Scientist: Which surface of the target does this binder cover? The target is protein NATD1 from Clupeiformes, and the binder is an 84-residue minibinder.

Target: MAQAAQMIVNEISTPLRVDHDKKRRQFTIRLNGSHDRAVLLYDYVGKKTVDLQHTEVPDAFRGRGIAKHLAKAAMDFVVEEDLKAHLTCWYIQKYVKENPHPQYLEHIIH

Starting binder: ERRFRNKEEFRRVMRERFRYARRRFERMMRNGGHMSRRRREYIERRFHYIRYDFDWFYRESEDPEDWRFMYNMLEEFVRRILRQ

Computed backbone of the complex, before any changes:
């Protein structure tokens, strides 16, 4: 009983951390107990324009929960920095379709 | 509007379209003669990403709307990037 309750509390209280490496132009999540990483890659295609290019999640950790955190971080970055964004990555296009926040939409270039 | 009867048809059609896209790119390189290294590397990166997305989709999705989305994405790549 107590051990199971402690496991539940630990899982709830240990949030996924999205790291943003601006030099490498990537967002990453290190997966607990593993050397594996989930990653979203972008590149600048103009001064204030980025291309959100690719998302990878290791097979064992695939689910919209992990990639969703990466996509959210990337879109929040676009909004916070007042950038325009091309969405060439399949996953982030789907993420925005499912989360059509006006702030995201006004920053997307078609 | 492209529709697929089942997932195996979707996979078969997508494999054929990937082969077509690869052959068309190879023809562009032979006929164009002077495609920049940057352009070639960009196209190769796009192939890698689209293939990764397809492999993910095929395994993870039983929704025909997702299949149609992926098909349209590859078709847009062929029409806009691999023009001939």
């Amino acid at each position: 009983m107590a051990q199971a309750a402690q496991m539940i509390v630990n899982e709830i209280s240990t949030p996924l951390r999205v790291d943003h490496d601006k030099k490498r132009r990537q967002f990453t999540i290190r997966l607990n107990g593993s050397h594996d990483r989930a990653v979203l890659l972008y590149d600048y295609v103009g001064k204030k324009t980025v291309d959100l290019q690719h998302t990878e999640v290791p097979d064992a950790f695939r689910g919209r929960g992990i990639a969703k955190h990466l996509a959210k971080a990337a879109m929040d970055f676009v909004v916070e920095e007042d950038l325009k964004a091309h969405l060439t990555c399949w996953y982030i296009q789907k993420y925005v379709k499912e989360n059509p926040h006006p702030q995201y939409l006004e920053h997307i270039i078609h | 509007e492209r529709r697929f009867r089942n997932k195996e048809e979707f996979r078969r059609v997508m494999r054929e379209r990937f082969r077509y896209a690869r052959r068309r790119f190879e023809r562009m390189m032979r006929n164009g003669g002077h495609m920049s290294r940057r352009r070639r590397e960009y196209i190769e990166r796009r192939f890698h990403y689209i293939r990764y997305d397809f492999d993910w989709f095929y395994r993870e999705s039983e929704d025909p709307e997702d299949w149609r989305f992926m098909y349209n994405m590859l078709e847009e790549f062929v029409r806009r990037i691999l023009r001939q």

Colleague: It covers a strand and loop running from Gln53 to Arg62, and a helix bearing Trp90, Tyr91, Gln93, Lys94 and Lys97. The binder's second helix spans both regions, while its third lies against that target helix. Every structure and every effect on binding here comes from calculation, not measurement.

Scientist: The first step is F57R, in the second helix, where binder Phe57 rests against target Trp90. What happens?

Colleague: Predicted binding is reduced. The variant has no reliable pose, so I can only infer that a long, charged side chain suits this spot poorly.

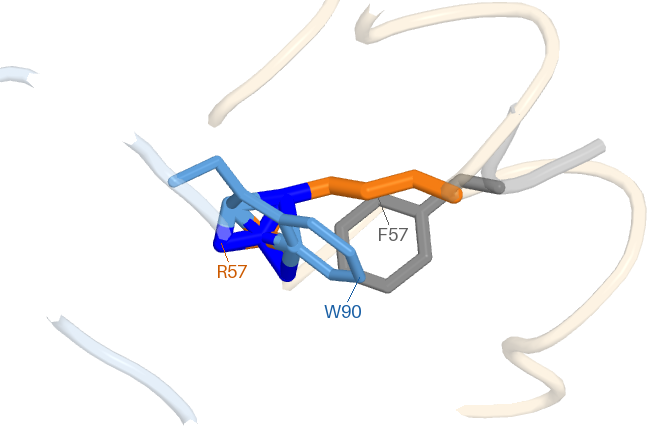
F57R beside target Trp90, with the old side chain gray, the new one orange and target residues blue. Dashes in these pictures mark polar contacts in a single prediction; the description keeps to bonds found in a majority of the models.

Scientist: What about Y52L? Binder Tyr52, in the same helix, touches target His54 and Glu56 and hydrogen-bonds to Arg62 and the Val57 backbone.

Colleague: Predicted affinity falls, and the binder's placement is uncertain. Leucine has neither a ring nor a polar group, and either might matter.

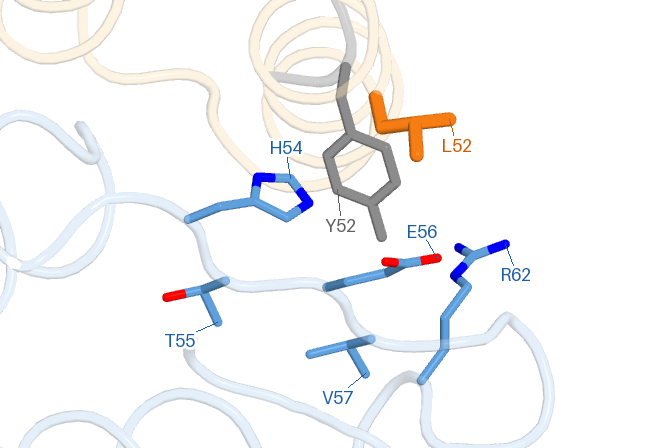
Y52L with target His54, Glu56, Val57 and Arg62.

Scientist: And Y52F, which removes only that tyrosine's hydroxyl?

Colleague: It is disfavored by the calculation, again without a dependable pose. A purely nonpolar ring seems insufficient here.

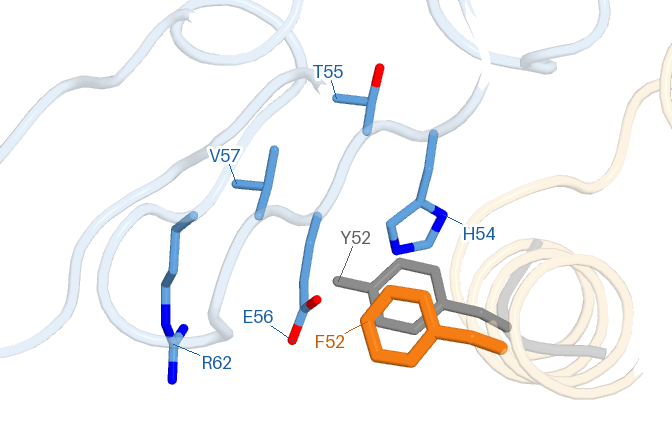
Y52F near target His54, Glu56, Val57 and Arg62.

Scientist: Y52N puts a small amide against the same strand. How does it fare?

Colleague: Predicted affinity is far lower, so the starting design remains the current lead. No trustworthy pose emerges, but asparagine may be too short to fill in for tyrosine.

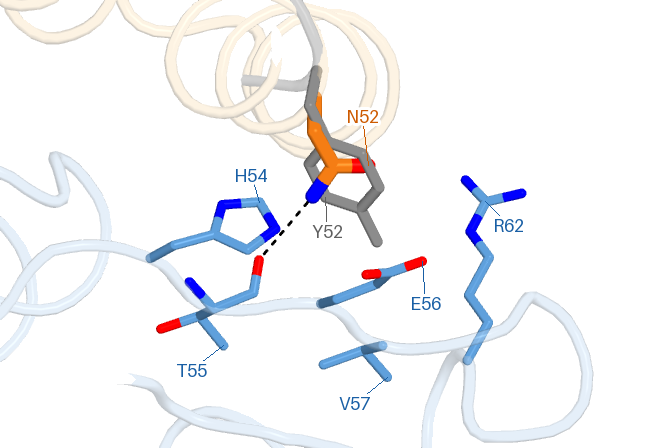
Y52N alongside target His54, Glu56, Val57 and Arg62.

Scientist: F57A trims the binder ring touching target Trp90 to a methyl group. What follows?

Colleague: Predicted binding is greatly improved, and this becomes the current lead. Ala57 still touches Trp90, which also gains packing from binder Ser61 and a backbone hydrogen bond from binder Asp66. Binder Asp63 pairs with target Lys97, although binder Tyr52 and Trp56 lose target Arg62. Removing bulk probably lets the binder settle around the tryptophan.

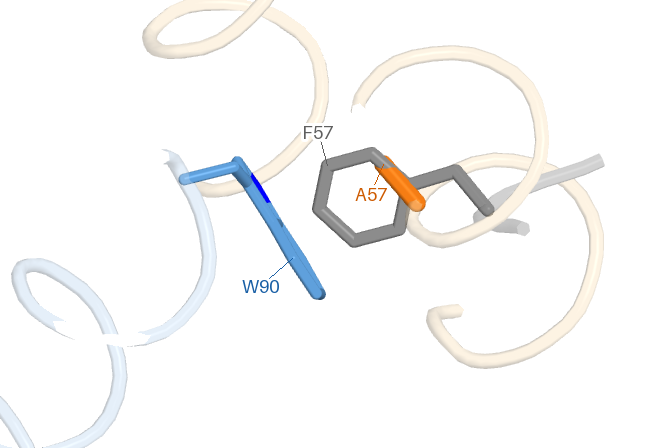
F57A beside target Trp90.

Scientist: With Ala57 in place, what does Y52N do? Binder Tyr52 still contacts target His54, Glu56 and the Val57 backbone.

Colleague: Predicted affinity falls sharply. Asn52 only grazes His54, consistent with a side chain too small to cover the strand.

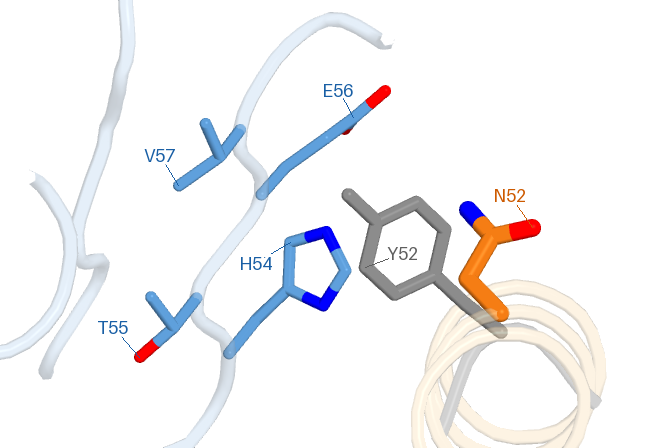
Y52N with target His54, Glu56 and Val57.

Scientist: Next is M73I, in the third helix. Binder Met73 lies against target Cys89 and Trp90.

Colleague: Predicted affinity rises substantially, so the current lead is now F57A/M73I. Ile73 meets target Thr88, Trp90 and Gln93, while binder Phe69 shifts from Trp90 to target Lys94 and Lys97. A compact, branched side chain may fit more snugly than flexible methionine.

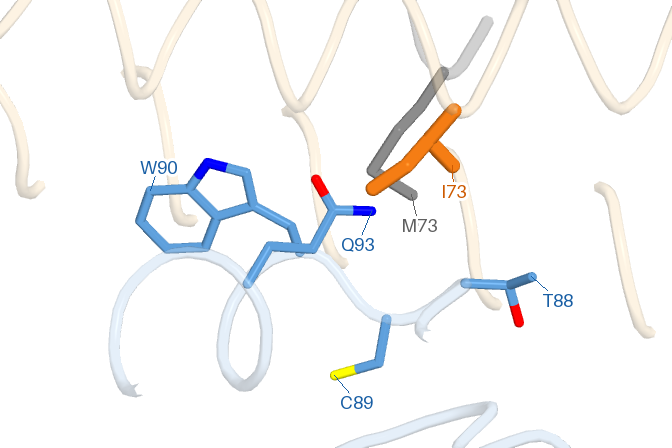
M73I among target Thr88, Cys89, Trp90 and Gln93.

Scientist: How about W56L? Binder Trp56, in the second helix, contacts target Thr55, Ala67, Trp90 and Tyr91.

Colleague: The calculation strongly disfavors it. Leu56 keeps Trp90 and Tyr91 but misses Thr55 and Ala67, and binder Asp66 loses its hydrogen bond to Trp90. The broad indole apparently bridges a gap that leucine cannot.

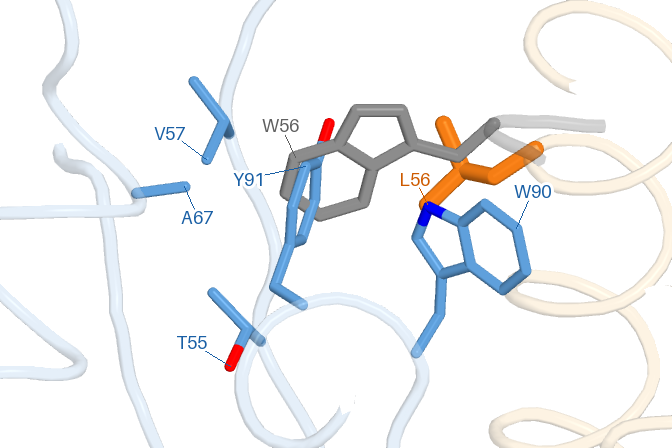
W56L with target Thr55, Ala67, Trp90 and Tyr91.

Scientist: And F69I, where binder Phe69 leans on target Gln93, Lys94 and Lys97?

Colleague: Predicted affinity is higher, making F57A/M73I/F69I the current lead. Ile69 keeps Gln93 and Lys97 and trades Lys94 for Trp90. More nonpolar packing around that tryptophan plausibly outweighs the contacts lost.

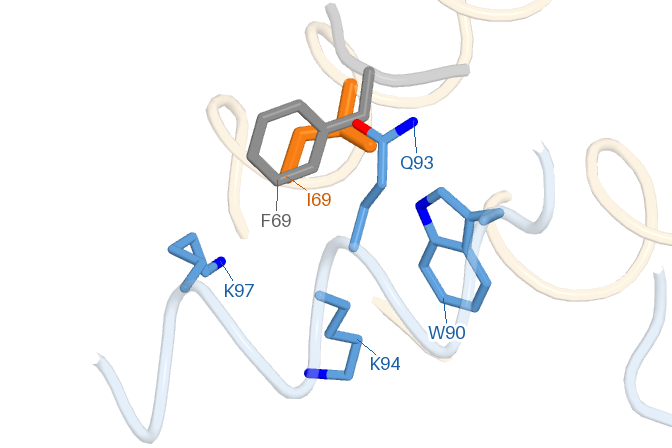
F69I among target Trp90, Gln93, Lys94 and Lys97.

Scientist: Y52H swaps the binder tyrosine on target His54, Glu56 and Val57 for a smaller ring. What is the result?

Colleague: Predicted binding is essentially unchanged, and tyrosine stays. His52 covers His54 and Glu56 without the Val57 hydrogen bond, so that bond looks dispensable. A ring with a polar group may be what counts.

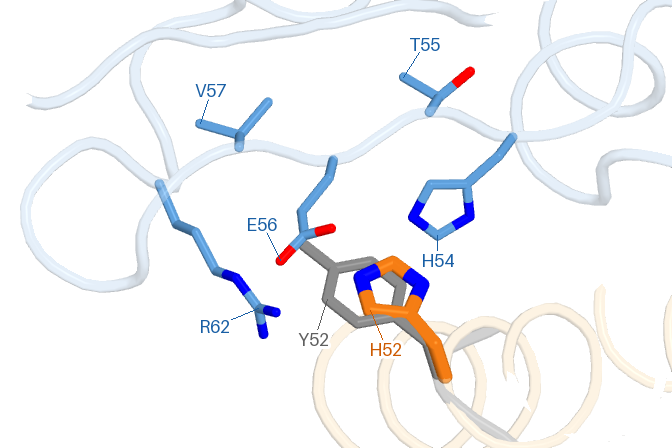
Y52H near target His54, Glu56, Val57 and Arg62.

Scientist: What of Y49Q? Binder Tyr49, a helical turn earlier, sits against target Gln53 and His54.

Colleague: Predicted affinity holds about level, so the mutation is not kept. Gln49 retains only His54, while binder Arg46 gains hydrogen bonds to the target backbone at Gln53 and Thr88, perhaps compensating.

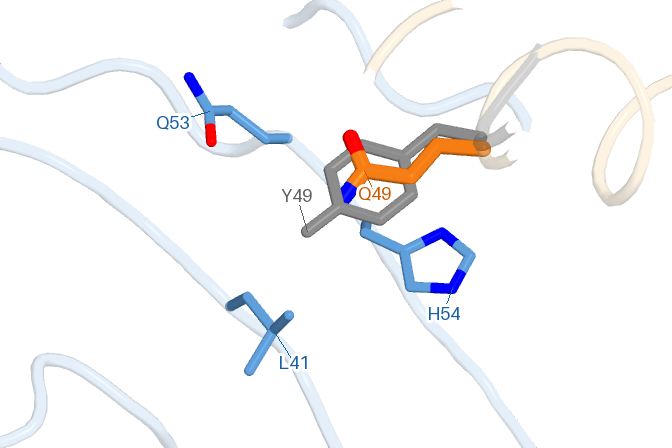
Y49Q with target Leu41, Gln53 and His54.

Scientist: E60A removes the second helix's salt bridge from Glu60 to target Arg62. Does that register?

Colleague: Predicted binding is about the same, and Glu60 stays. Ala60 makes no consistent target contact, suggesting that the bridge adds little, as is common when water competes for the charges.

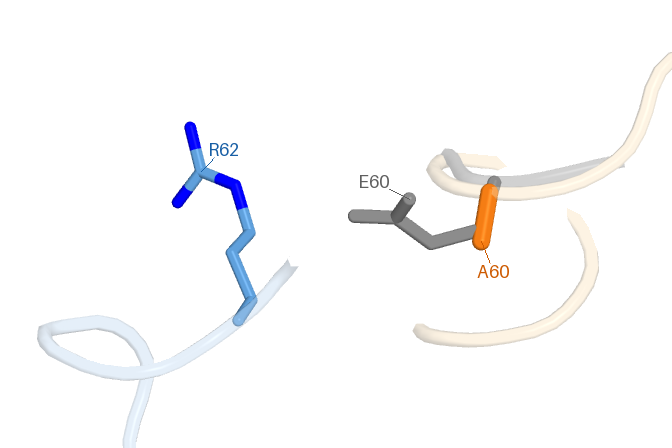
E60A beside target Arg62.

Scientist: Then E65H, in the third helix, where binder Glu65 touches target Lys97?

Colleague: Predicted affinity hardly moves, leaving the current lead as it is. His65 also touches Lys97, so the negative charge seems optional. New polar contacts with target Asp59 and Arg62 elsewhere bring no evident benefit.

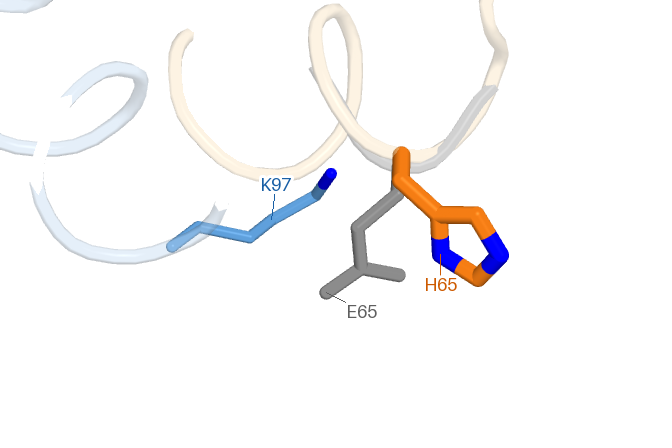
E65H beside target Lys97.

Scientist: I69T introduces a hydroxyl where binder Ile69 meets target Trp90, Gln93 and Lys97. How does it compare?

Colleague: Predicted binding is effectively unchanged, so Ile69 remains. Thr69 keeps Trp90 and Gln93 and hydrogen-bonds to Lys97, whose salt bridges switch from binder Asp63 and Asp66 to Glu65. Threonine's similar branched shape may preserve the useful packing.

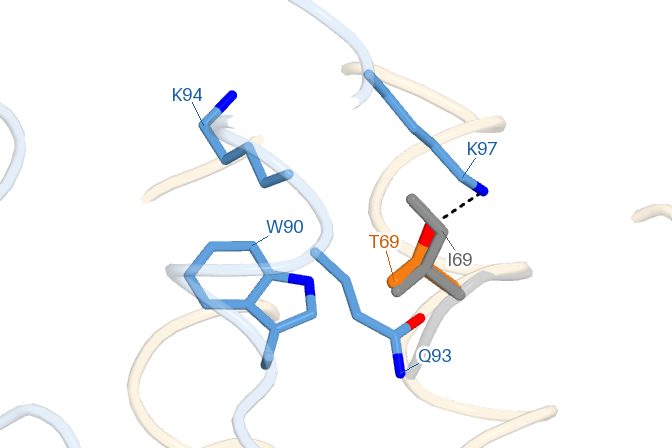
I69T with target Trp90, Gln93, Lys94 and Lys97.

Scientist: What happens with M70K? Binder Met70, in the third helix, lies against target Trp90.

Colleague: Predicted binding is severely reduced. The pose is too uncertain to read contacts from, but burying a charge beside the tryptophan could be costly.

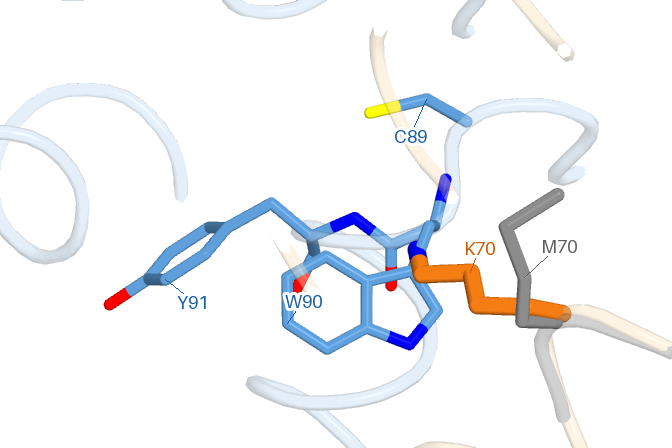
M70K, laid onto the earlier design's pose, with target Cys89, Trp90 and Tyr91.

Scientist: And Y49E, placing an acid where binder Tyr49 meets target Gln53 and His54?

Colleague: The calculation has no real preference, and Tyr49 stays. Like glutamine, Glu49 keeps His54 while binder Arg46 reaches the target backbone. This position appears tolerant.

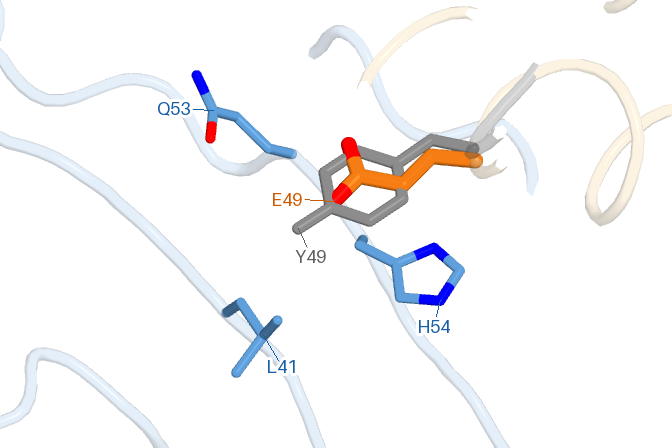
Y49E near target Leu41, Gln53 and His54.

Scientist: Now D66V. Binder Asp66, in the third helix, touches target Trp90 and makes a backbone hydrogen bond to it. It also forms salt bridges with target Lys94 and Lys97, near the like-charged Glu98.

Colleague: Predicted affinity is much lower. Val66 still touches Trp90 and Lys94, but those polar bonds disappear, as does binder Asp63's bridge to Lys97. That network probably outweighs any repulsion from Glu98.

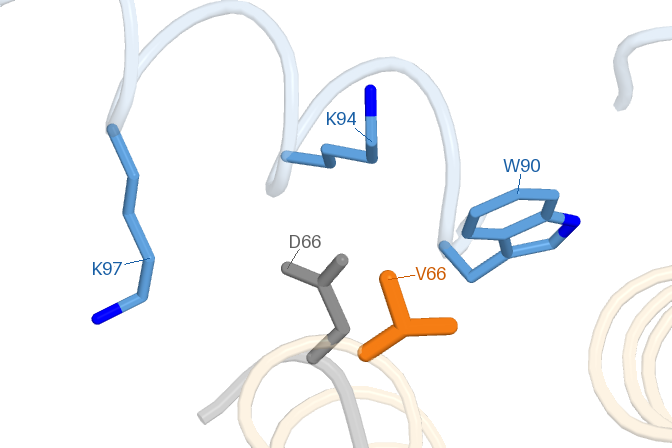
D66V among target Trp90, Lys94 and Lys97.

Scientist: What does I73F do, given that binder Ile73 now contacts target Trp90 and Gln93?

Colleague: It is disfavored by the calculation. Phe73 lies on target Thr88 and Cys89 instead, and binder Asp63 and Asp66 lose their bridges to target Lys97. The ring may be too bulky for isoleucine's place beside Trp90.

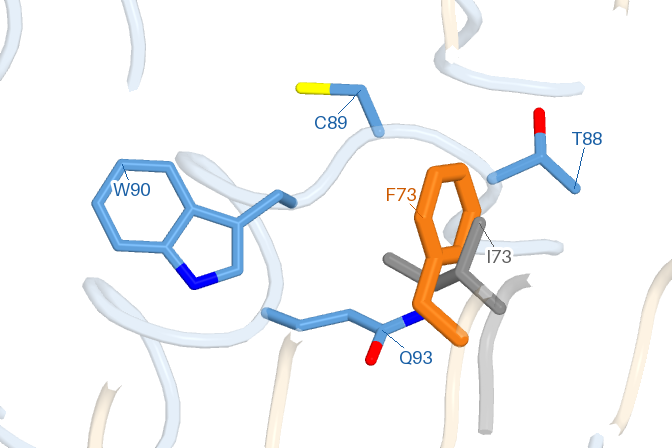
I73F with target Thr88, Cys89, Trp90 and Gln93.

Scientist: And Y52L on the current lead, where binder Tyr52 contacts target His54, Glu56 and the Val57 backbone?

Colleague: Predicted affinity falls. Leu52 reaches only His54, again suggesting that a flat, polar ring suits this strand.

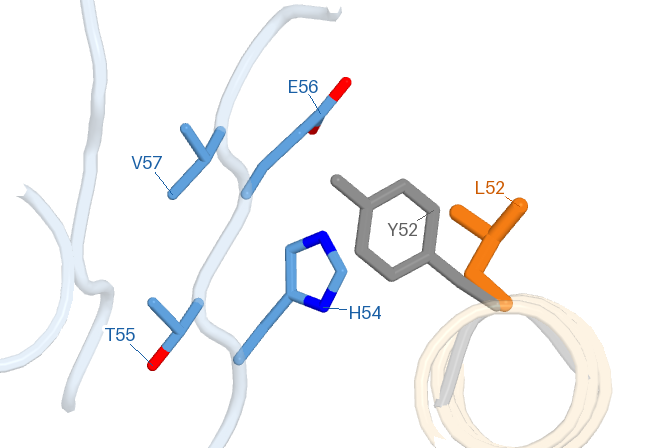
Y52L beside target His54, Glu56 and Val57.

Scientist: Which design comes out best overall?

Colleague: F57A/M73I/F69I, with a confidently modelled interface and far higher predicted affinity than the start.

Final binder: ERRFRNKEEFRRVMRERFRYARRRFERMMRNGGHMSRRRREYIERRFHYIRYDFDWAYRESEDPEDWRIMYNILEEFVRRILRQ

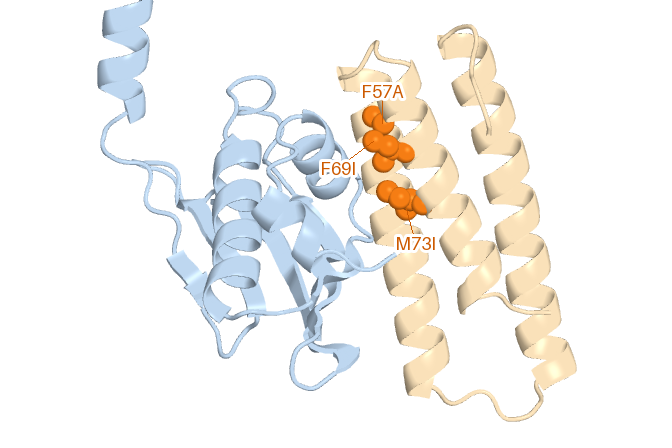
The final complex, with the target pale blue, the binder pale orange and the F57A/M73I/F69I side chains as orange spheres.

Scientist: So what does this target want from a binder?

Colleague: The predictions favor a close fit around target Trp90, with a small alanine at binder position 57, isoleucine at 73, a compact branched residue at 69 and nonpolar methionine at 70. They also favor binder Trp56 spanning the target's strand and helices, binder Asp66 facing target Lys94 and Lys97, and a polar ring, tyrosine or histidine, at binder position 52.

Binder positions 49, 60 and 65 tolerate the mutations tried. The calculation disfavors positive charges at 57 or 70, bulky phenylalanine at 57, 69 or 73, leucine at 56, valine at 66, and leucine, phenylalanine or asparagine at 52.